# Sixteen Substitutions Against a Bacterial Hexapeptide-Repeat Transferase

The target is a transferase hexapeptide protein, also called six repeat-containing protein, from Bacteria.

Target sequence: MHLSTGPEGRLVLGERVFLNSGVVVSAQRSIEIGDDCKIGDMTALYDSNFHQIEEGAEVGVAPVRLGRNVWLGRGVVVLPGVTIGDHSVVGAGSVVTAAIPPGVLAAGNPARVLRPLRCSEAFRRR

Starting nanobody, our first parent sequence: QVQLVESGGGLVQAGGSLRLSCAASGFTVGNYDMYWYRQAPGKEREWVAAISKNGGQTEYADSVKGRFTISRDNAKNTVYLQMNSLKPEDTAVYYCYVIPGKEYWGQGTQVTVSA

Computed backbone of the complex, before any changes:
């Protein structure tokens, strides 16, 4: 795994966070990962596009936040500005371009909510 | 400042219909995905329906699919939940939800469906 921050970047990991092989987390501004999250292998979290998309554009930078007990499958990409709510699951290979609300299964490119999950407030994934 | 205010709840007999409204302020409704959640007595809050920004693509929990319809009126900055064929199991407090930077919940509106 590769964890990095820029000069003004902030990366916060909660308790019992699991980051599998090949995970990349790159914080140029702010990335927060809540307690009990499980991040599948080869998953990438970026809060910056690093480069201009076109002449005259600014580099897009916006914070990324995962709530508590979030599970990201293998090979997920989380784009700048995304929040993923507590207890949600993102299916393997998904590209998350917009916020995911709490307590749902989401998947796809772009990721969309597929169904609710039964998660009590105390539920933790093993 | 973001604010969500739900209305339209009430007591209805099974098989009846209600239309919930979520009046939004502090952001433009059409620019964000909008959601309805509900919380039944003694249960955790659960997702019910979603409407995507701009194009208005909708998604529903299996328990309400075919009976509930989420919609949006951008001119009124309001999201709706049309609930048809109501069942006692639909009894809950219904909440509107959005993430325009950070998450916001409405105060909720009570829906009670009698047998």
């Amino acid at each position: 795994m590769h964890l990095s921050t820029g000069p003004e970047g902030r990366l916060v990991l909660g308790e019992r966070v699991f980051l599998n092989s090949g995970v990349v987390v790159s914080a140029q501004r702010s990335i927060e990962i809540g307690d009990d999250c499980k991040i599948g292998d080869m998953t990438a979290l970026y809060d910056s596009n690093f480069h201009q998309i076109e002449e005259g554009a600014e580099v897009g930078v916006a914070p990324v936040r995962l709530g508590r007990n979030v599970w990201l499958g293998r090979g997920v990409v989380v784009l700048p500005g995304v929040t993923i709510g507590d207890h949600s699951v993102v299916g393997a290979g998904s590209v998350v371009t917009a916020a995911i609300p709490p307590g749902v299964l989401a998947a796809g490119n772009p990721a969309r909510v597929l169904r609710p999950l039964r998660c009590s407030e105390a539920f933790r994934r093993r | 400042q973001v604010q969500l205010v739900e209305s339209g709840g009430g007591l209805v007999q099974a098989g009846g219909s209600l239309r919930l409204s979520c009046a939004a302020s502090g952001f433009t409704v059409g620019n964000y995905d909008m959601y309805w959640y509900r919380q039944a007595p003694g249960k955790e809050r659960e997702w019910v329906a979603a409407i995507s920004k701009n194009g208005g693509q909708t998604e529903y929990a299996d328990s309400v699919k075919g009976r509930f319809t989420i919609s949006r009126d951008n001119a009124k900055n309001t999201v709706y939940l049309q609930m048809n064929s109501l069942k006692p199991e639909d009894t809950a407090v219904y909440y509107c939800y959005v993430i325009p930077g950070k998450e916001y919940w409405g105060q909720g509106t009570q829906v009670t469906v009698s047998a």

Every structure and every binding effect described here is a computer prediction; none has been measured.

## 1. K53R + I99V

Residues are counted straight along each chain, not by an antibody numbering scheme. We begin with two substitutions: K53R in CDR2 and I99V in CDR3. What did K53 and I99 touch? We can't say, because the model finds no dependable placement for the starting nanobody.

Together, the two changes are predicted to boost binding, and both carry forward. Now there is an interface to read: the binder's R53 lightly meets T97 and A98 in a target loop, while V99 rests against the target's A99. A slimmer V99 may settle more easily beside that small alanine, but the pair doesn't tell us which change matters.

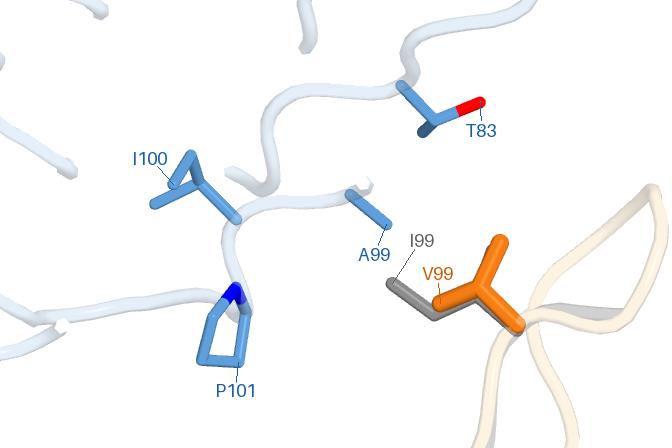
Close-up of I99V near the target's T83, A99, I100 and P101, with the old side chain gray, the new one orange and target residues blue. The close-ups each come from a single predicted structure, whose polar contacts are dashed; the text follows the consensus of the predictions, so the two can differ.

## 2. Y35R

Next, CDR1. In the parent sequence, the side chain of Y35 hydrogen-bonds to the backbone of the target's A99, and it also lies against the target's P101. The substitution Y35R replaces an aromatic ring with a long, positively charged chain.

This variant ranks far worse, so Y35 stays. The model loses its confident placement, leaving no new contacts to interpret. A likely reason is that arginine has no ring to set against the proline.

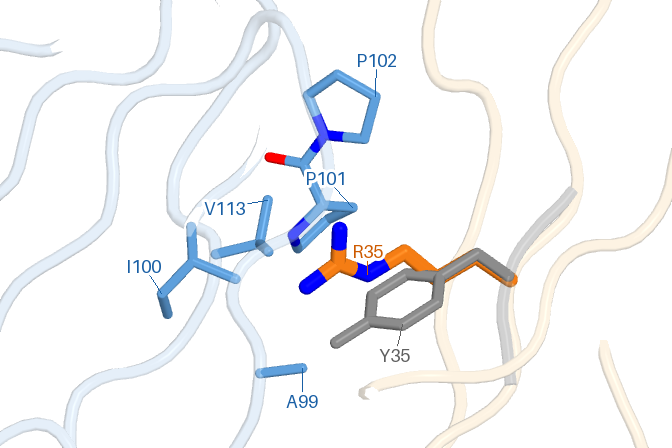
Close-up of Y35R laid onto the earlier design's pose, with the target's A99, I100, P101, P102 and V113.

## 3. V99I

Back to CDR3, where V99 sits against the target's A99. V99I restores the starting nanobody's isoleucine at this position, but leaves R53 in place. The side chain stays nonpolar and grows by one carbon.

The modelled interface deteriorates badly, and V99 is kept. No reliable contacts remain for I99. Since this is a single substitution, it does isolate the position: with R53 present, valine is strongly favored over isoleucine. The extra bulk is probably what the site tolerates poorly.

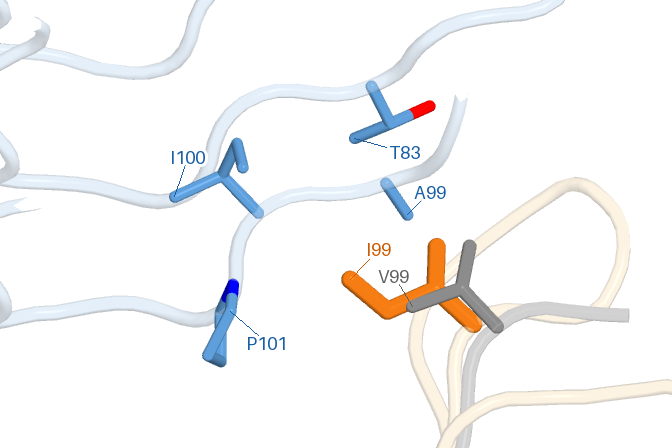
Close-up of V99I with the target's T83, A99, I100 and P101.

## 4. Y97F + G101K

Two CDR3 positions change here. Y97 lies against the target's neighboring prolines, P101 and P102, and G101 makes slight contact with the target's T83. Y97F removes only a hydroxyl group; G101K adds a long, charged side chain where there was none.

The variant underperforms in silico by a wide margin, and the parent sequence stands. Neither new residue can be placed with confidence. The added size and charge of K101 may be disruptive near T83, but the pairing prevents us from blaming either substitution.

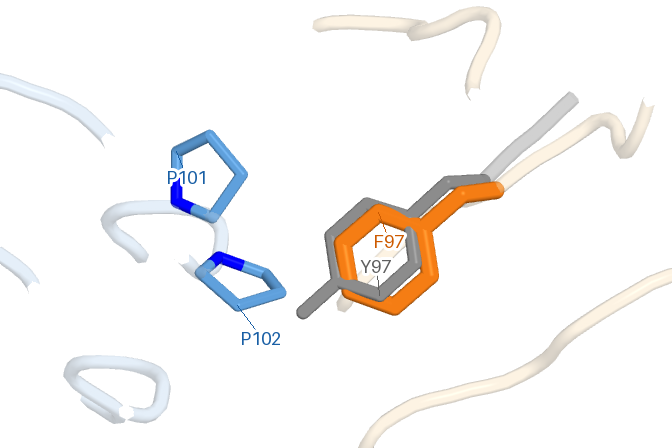
Close-up of Y97F with the target's P101 and P102.

## 5. D33Y + Y97F

This variant pairs Y97F with a change in CDR1, D33Y. D33 has only a light contact with the target's A98, while Y97 covers the target's P101 and P102. At position 33, a small, negatively charged side chain becomes a large aromatic one.

The combination is predicted to destabilize the complex severely, so neither change is adopted. Again, the model offers no trustworthy new contacts. Y33 could be too bulky beside A98, though that is only an inference, and the effect can't be divided between the two positions.

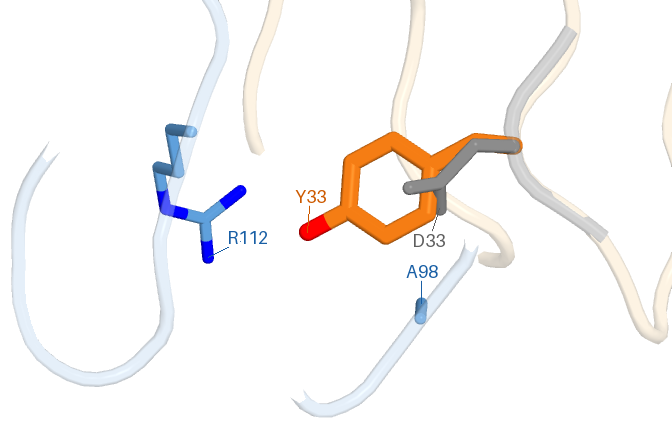
Close-up of D33Y laid onto the earlier design's pose, with the target's A98 and R112.

## 6. E59H + Y97S

Now consider E59, in CDR2, which grazes V113 on a target strand. E59H trades its negative charge for a ring that is mostly neutral. Alongside it, Y97S shrinks the CDR3 residue that sits on the target's P101 and P102.

Predicted binding drops sharply, and the parent sequence is unchanged. With no confident placement, the contacts of H59 and S97 remain unknown. Serine is small and polar, so it probably can't replace tyrosine's broad contact with the prolines. Still, E59H may share responsibility.

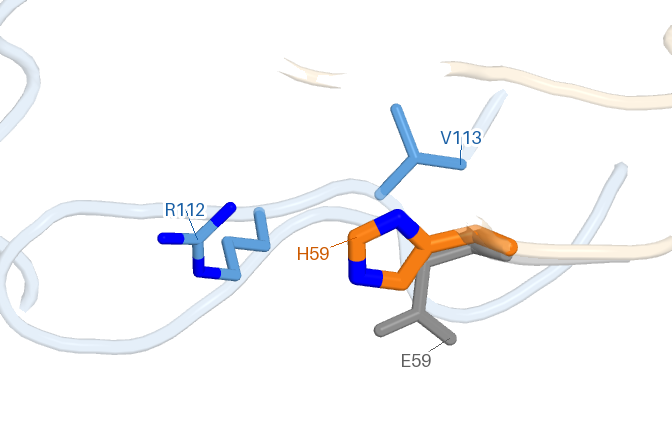
Close-up of E59H laid onto the earlier design's pose, with the target's R112 and V113.

## 7. Y97P

Here position 97 changes alone. The tyrosine that rests on the target's P101 and P102 becomes proline: still able to make nonpolar contact, but smaller and much more rigid.

Y97P ranks far worse than the parent sequence, and Y97 remains. This time there is no partner substitution to share the blame. The model can't settle on a placement, so we don't see what P97 would touch. Proline restricts the backbone, and that stiffness may keep CDR3 from adopting a suitable shape.

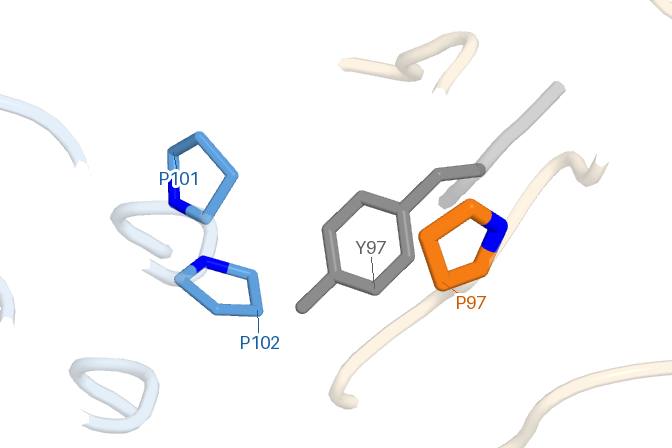
Close-up of Y97P with the target's P101 and P102.

## 8. R53Y

Return to CDR2 and R53, whose contact with the target's T97 and A98 is slight. R53Y exchanges a flexible, positively charged side chain for an aromatic ring.

For such a modest contact, the predicted cost is large: the complex is strongly destabilized, and R53 stays. No dependable contacts are available for Y53. Losing arginine's charge and flexibility is a reasonable suspect, but the light contact we started with doesn't explain the size of the drop.

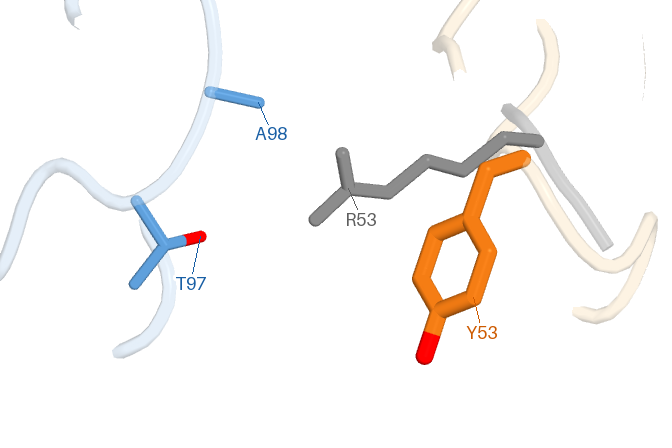
Close-up of R53Y with the target's T97 and A98.

## 9. Y35H

We revisit CDR1. The side chain of Y35 hydrogen-bonds to the backbone of the target's A99 and lies against the target's P101. Y35H brings in a smaller ring, one that is also more polar.

This variant outperforms the parent sequence in silico by a wide margin, so H35 carries forward with R53 and V99. H35 keeps the contact with P101, but the hydrogen bond to A99 is gone. The listed contacts therefore don't account for the gain. One possibility is that a smaller ring fits better while still offering the proline an aromatic surface.

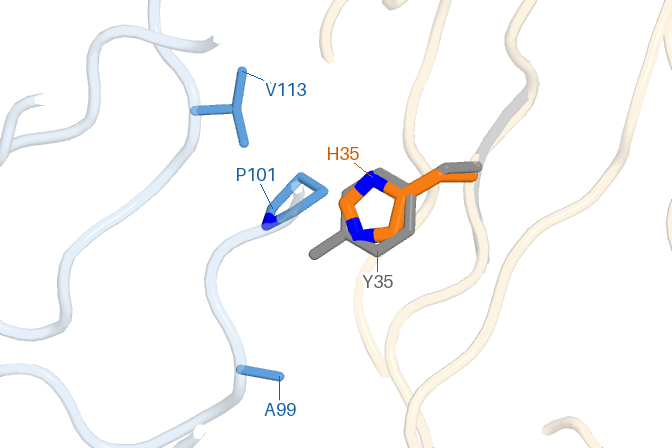
Close-up of Y35H with the target's A99, P101 and V113.

## 10. Y97L

In the new parent sequence, Y97 still covers the target's P101 and P102. The substitution Y97L removes the ring and the hydroxyl group, leaving a compact, flexible, nonpolar side chain.

Y97L is predicted to stabilize the complex further, and L97 joins the parent sequence. L97 touches P101 but no longer P102; elsewhere in CDR3, the binder's E103 now lies against P102. Leucine probably suits this spot by staying nonpolar with less bulk than tyrosine. The shift at E103 may contribute too.

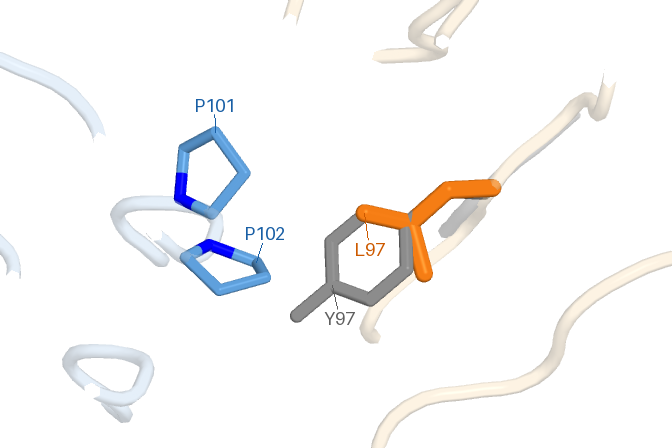
Close-up of Y97L with the target's P101 and P102.

## 11. P100V + K102R

This pair sits near the tip of CDR3. Neither P100 nor K102 has a steady contact with the target. P100V keeps a nonpolar side chain but removes proline's rigidity, while K102R preserves the positive charge.

The variant ranks about level with its parent, so the parent sequence is retained. V100 and R102 also lack steady target contacts. Elsewhere, the side chain of R53 gains a hydrogen bond to the backbone of the target's T97, yet this brings no clear predicted benefit. The near-tie makes sense if both altered side chains sit away from the target.

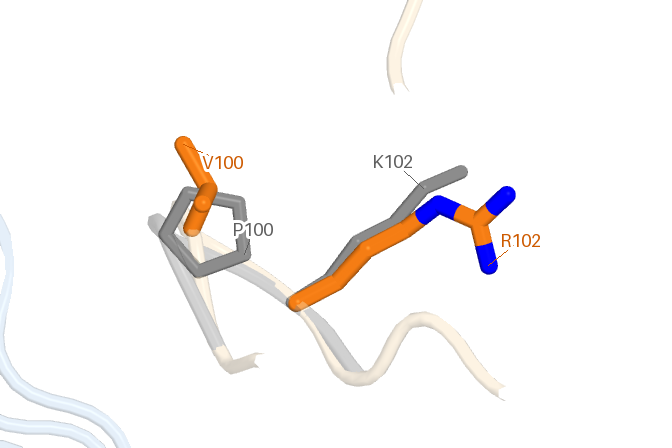
Close-up of P100V and K102R, with no target residue close enough to be drawn.

## 12. G101Y

G101, also in CDR3, now makes a hydrogen bond to the target's T83 through its own backbone. G101Y adds a large aromatic side chain to a residue that had none.

This substitution is predicted to diminish binding, and G101 stays. The hydrogen bond disappears, leaving Y101 with only a faint contact to T83. The new bulk may prevent the binder's backbone from keeping its earlier position.

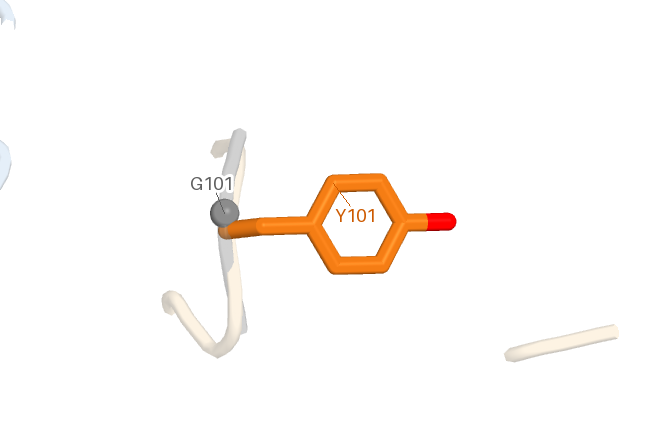
Close-up of G101Y, with no target residue close enough to be drawn.

## 13. P100V

Now P100V is tested by itself. P100 has no steady contact with the target, and the change again swaps a rigid nonpolar residue for a more flexible one.

Predicted binding is essentially unchanged, and P100 remains in the parent sequence. V100 makes no steady target contact either. The simplest inference is that this side chain lies too far from the target to matter much directly.

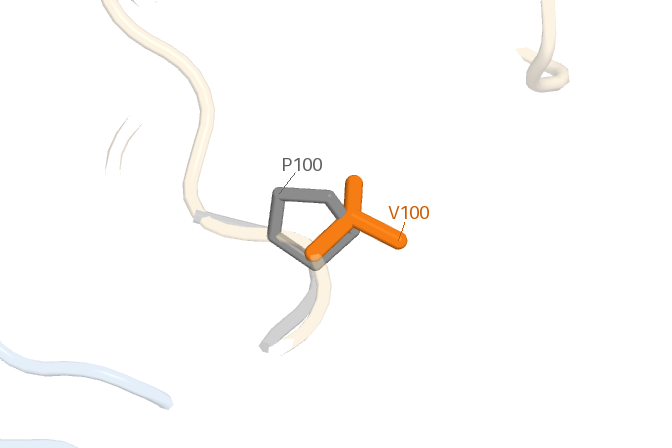
Close-up of P100V, with no target residue close enough to be drawn.

## 14. Q57R + L97F

This variant joins CDR2 to CDR3. Q57 hydrogen-bonds to R112 on a target strand, and L97 lies against the target's P101. Q57R introduces a positive charge; L97F introduces an aromatic ring.

The modelled interface deteriorates dramatically, so Q57 and L97 are kept. The model gives no confident contacts for either replacement. R57 would face a target arginine, and repulsion between like charges is a plausible problem. L97F could also contribute, and this experiment can't separate them.

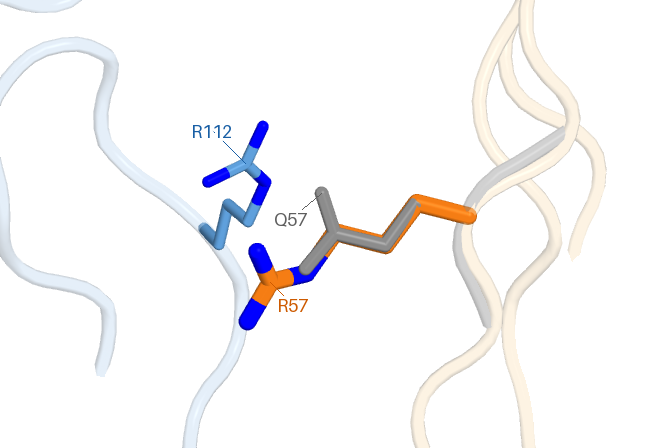
Close-up of Q57R laid onto the earlier design's pose, with the target's R112.

## 15. N54G + P100V

P100V returns, now with N54G in CDR2. Neither N54 nor P100 holds a steady contact with the target. N54G removes a polar side chain entirely.

In silico, the variant and its parent are nearly indistinguishable, and the parent sequence stays as it is. G54 and V100 make no steady contacts of their own. With no direct contact at stake before or after, a neutral prediction is unsurprising.

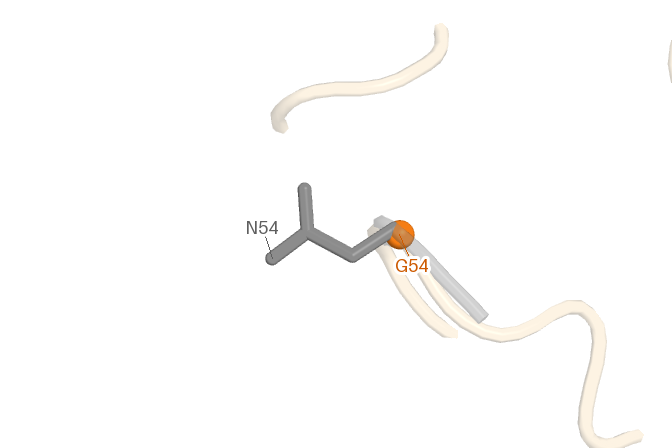
Close-up of N54G, with no target residue close enough to be drawn.

## 16. R53V

Finally, R53, which lightly touches the target's T97 and A98. R53V substitutes a short, nonpolar side chain for a long, positively charged one.

The variant is predicted to bind far less well, and R53 is retained. No reliable placement survives to show what V53 might touch. Loss of the positive charge is a likely factor, although the weak contacts in the parent sequence again don't explain so large an effect.

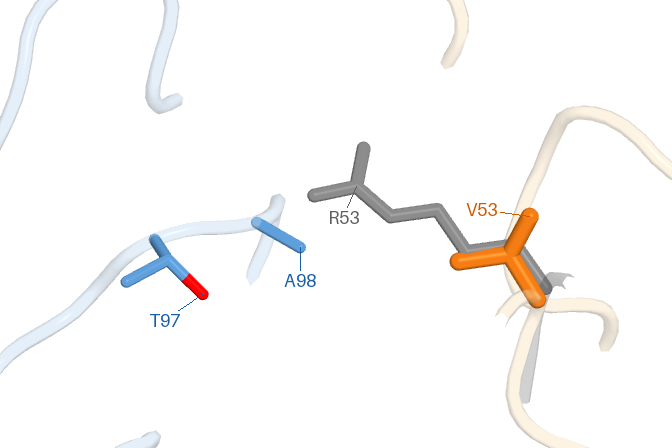
Close-up of R53V laid onto the earlier design's pose, with the target's T97 and A98.

## The Overall Best

The best design is the variant from trial 10. It carries Y35H, K53R, Y97L and I99V, and it ranks far better than the starting nanobody.

Final sequence: QVQLVESGGGLVQAGGSLRLSCAASGFTVGNYDMHWYRQAPGKEREWVAAISRNGGQTEYADSVKGRFTISRDNAKNTVYLQMNSLKPEDTAVYYCLVVPGKEYWGQGTQVTVSA

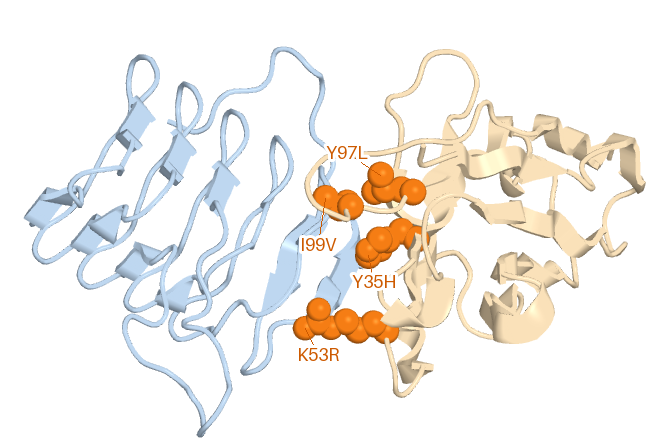
The whole final complex, with the target pale blue, the binder pale orange, and the side chains that differ from the start shown as orange spheres.

## What This Target Wants From a Binder

The predictions favor a mostly nonpolar surface against the target's P101 and P102. In CDR1, position 35 favors histidine over tyrosine, and arginine fares badly. In CDR3, position 97 favors leucine. Proline fails there alone; phenylalanine and serine fail only in combinations, so their individual effects remain uncertain.

V99 meets the target's T83 and A99, and the predictions favor its modest size over isoleucine. G101 should stay small: its backbone bonds to T83, and tyrosine weakens the prediction. Lysine at 101 was tried only in a losing pair.

In CDR2, keep R53. Tyrosine and valine both fare far worse, even though arginine's visible contacts are slight. Its advantage over lysine was never isolated. Q57 offers a neutral, polar partner for the target's R112; arginine looks risky there, but was tested only alongside L97F.

The framework contributes as well. Y37 and W105 cover the proline loop, while W47 spans the target's V104, V113, R115 and P116. None of these three was varied, so preserving them is a cautious choice, not a tested rule.

Position 100 appears tolerant, with valine about equal to proline. Positions 54 and 102 also look permissive, though only from paired changes. D33 and E59 remain unresolved. Overall, the predictions favor compact nonpolar contacts around the prolines, a positive charge at 53, and no added bulk at 99 or 101.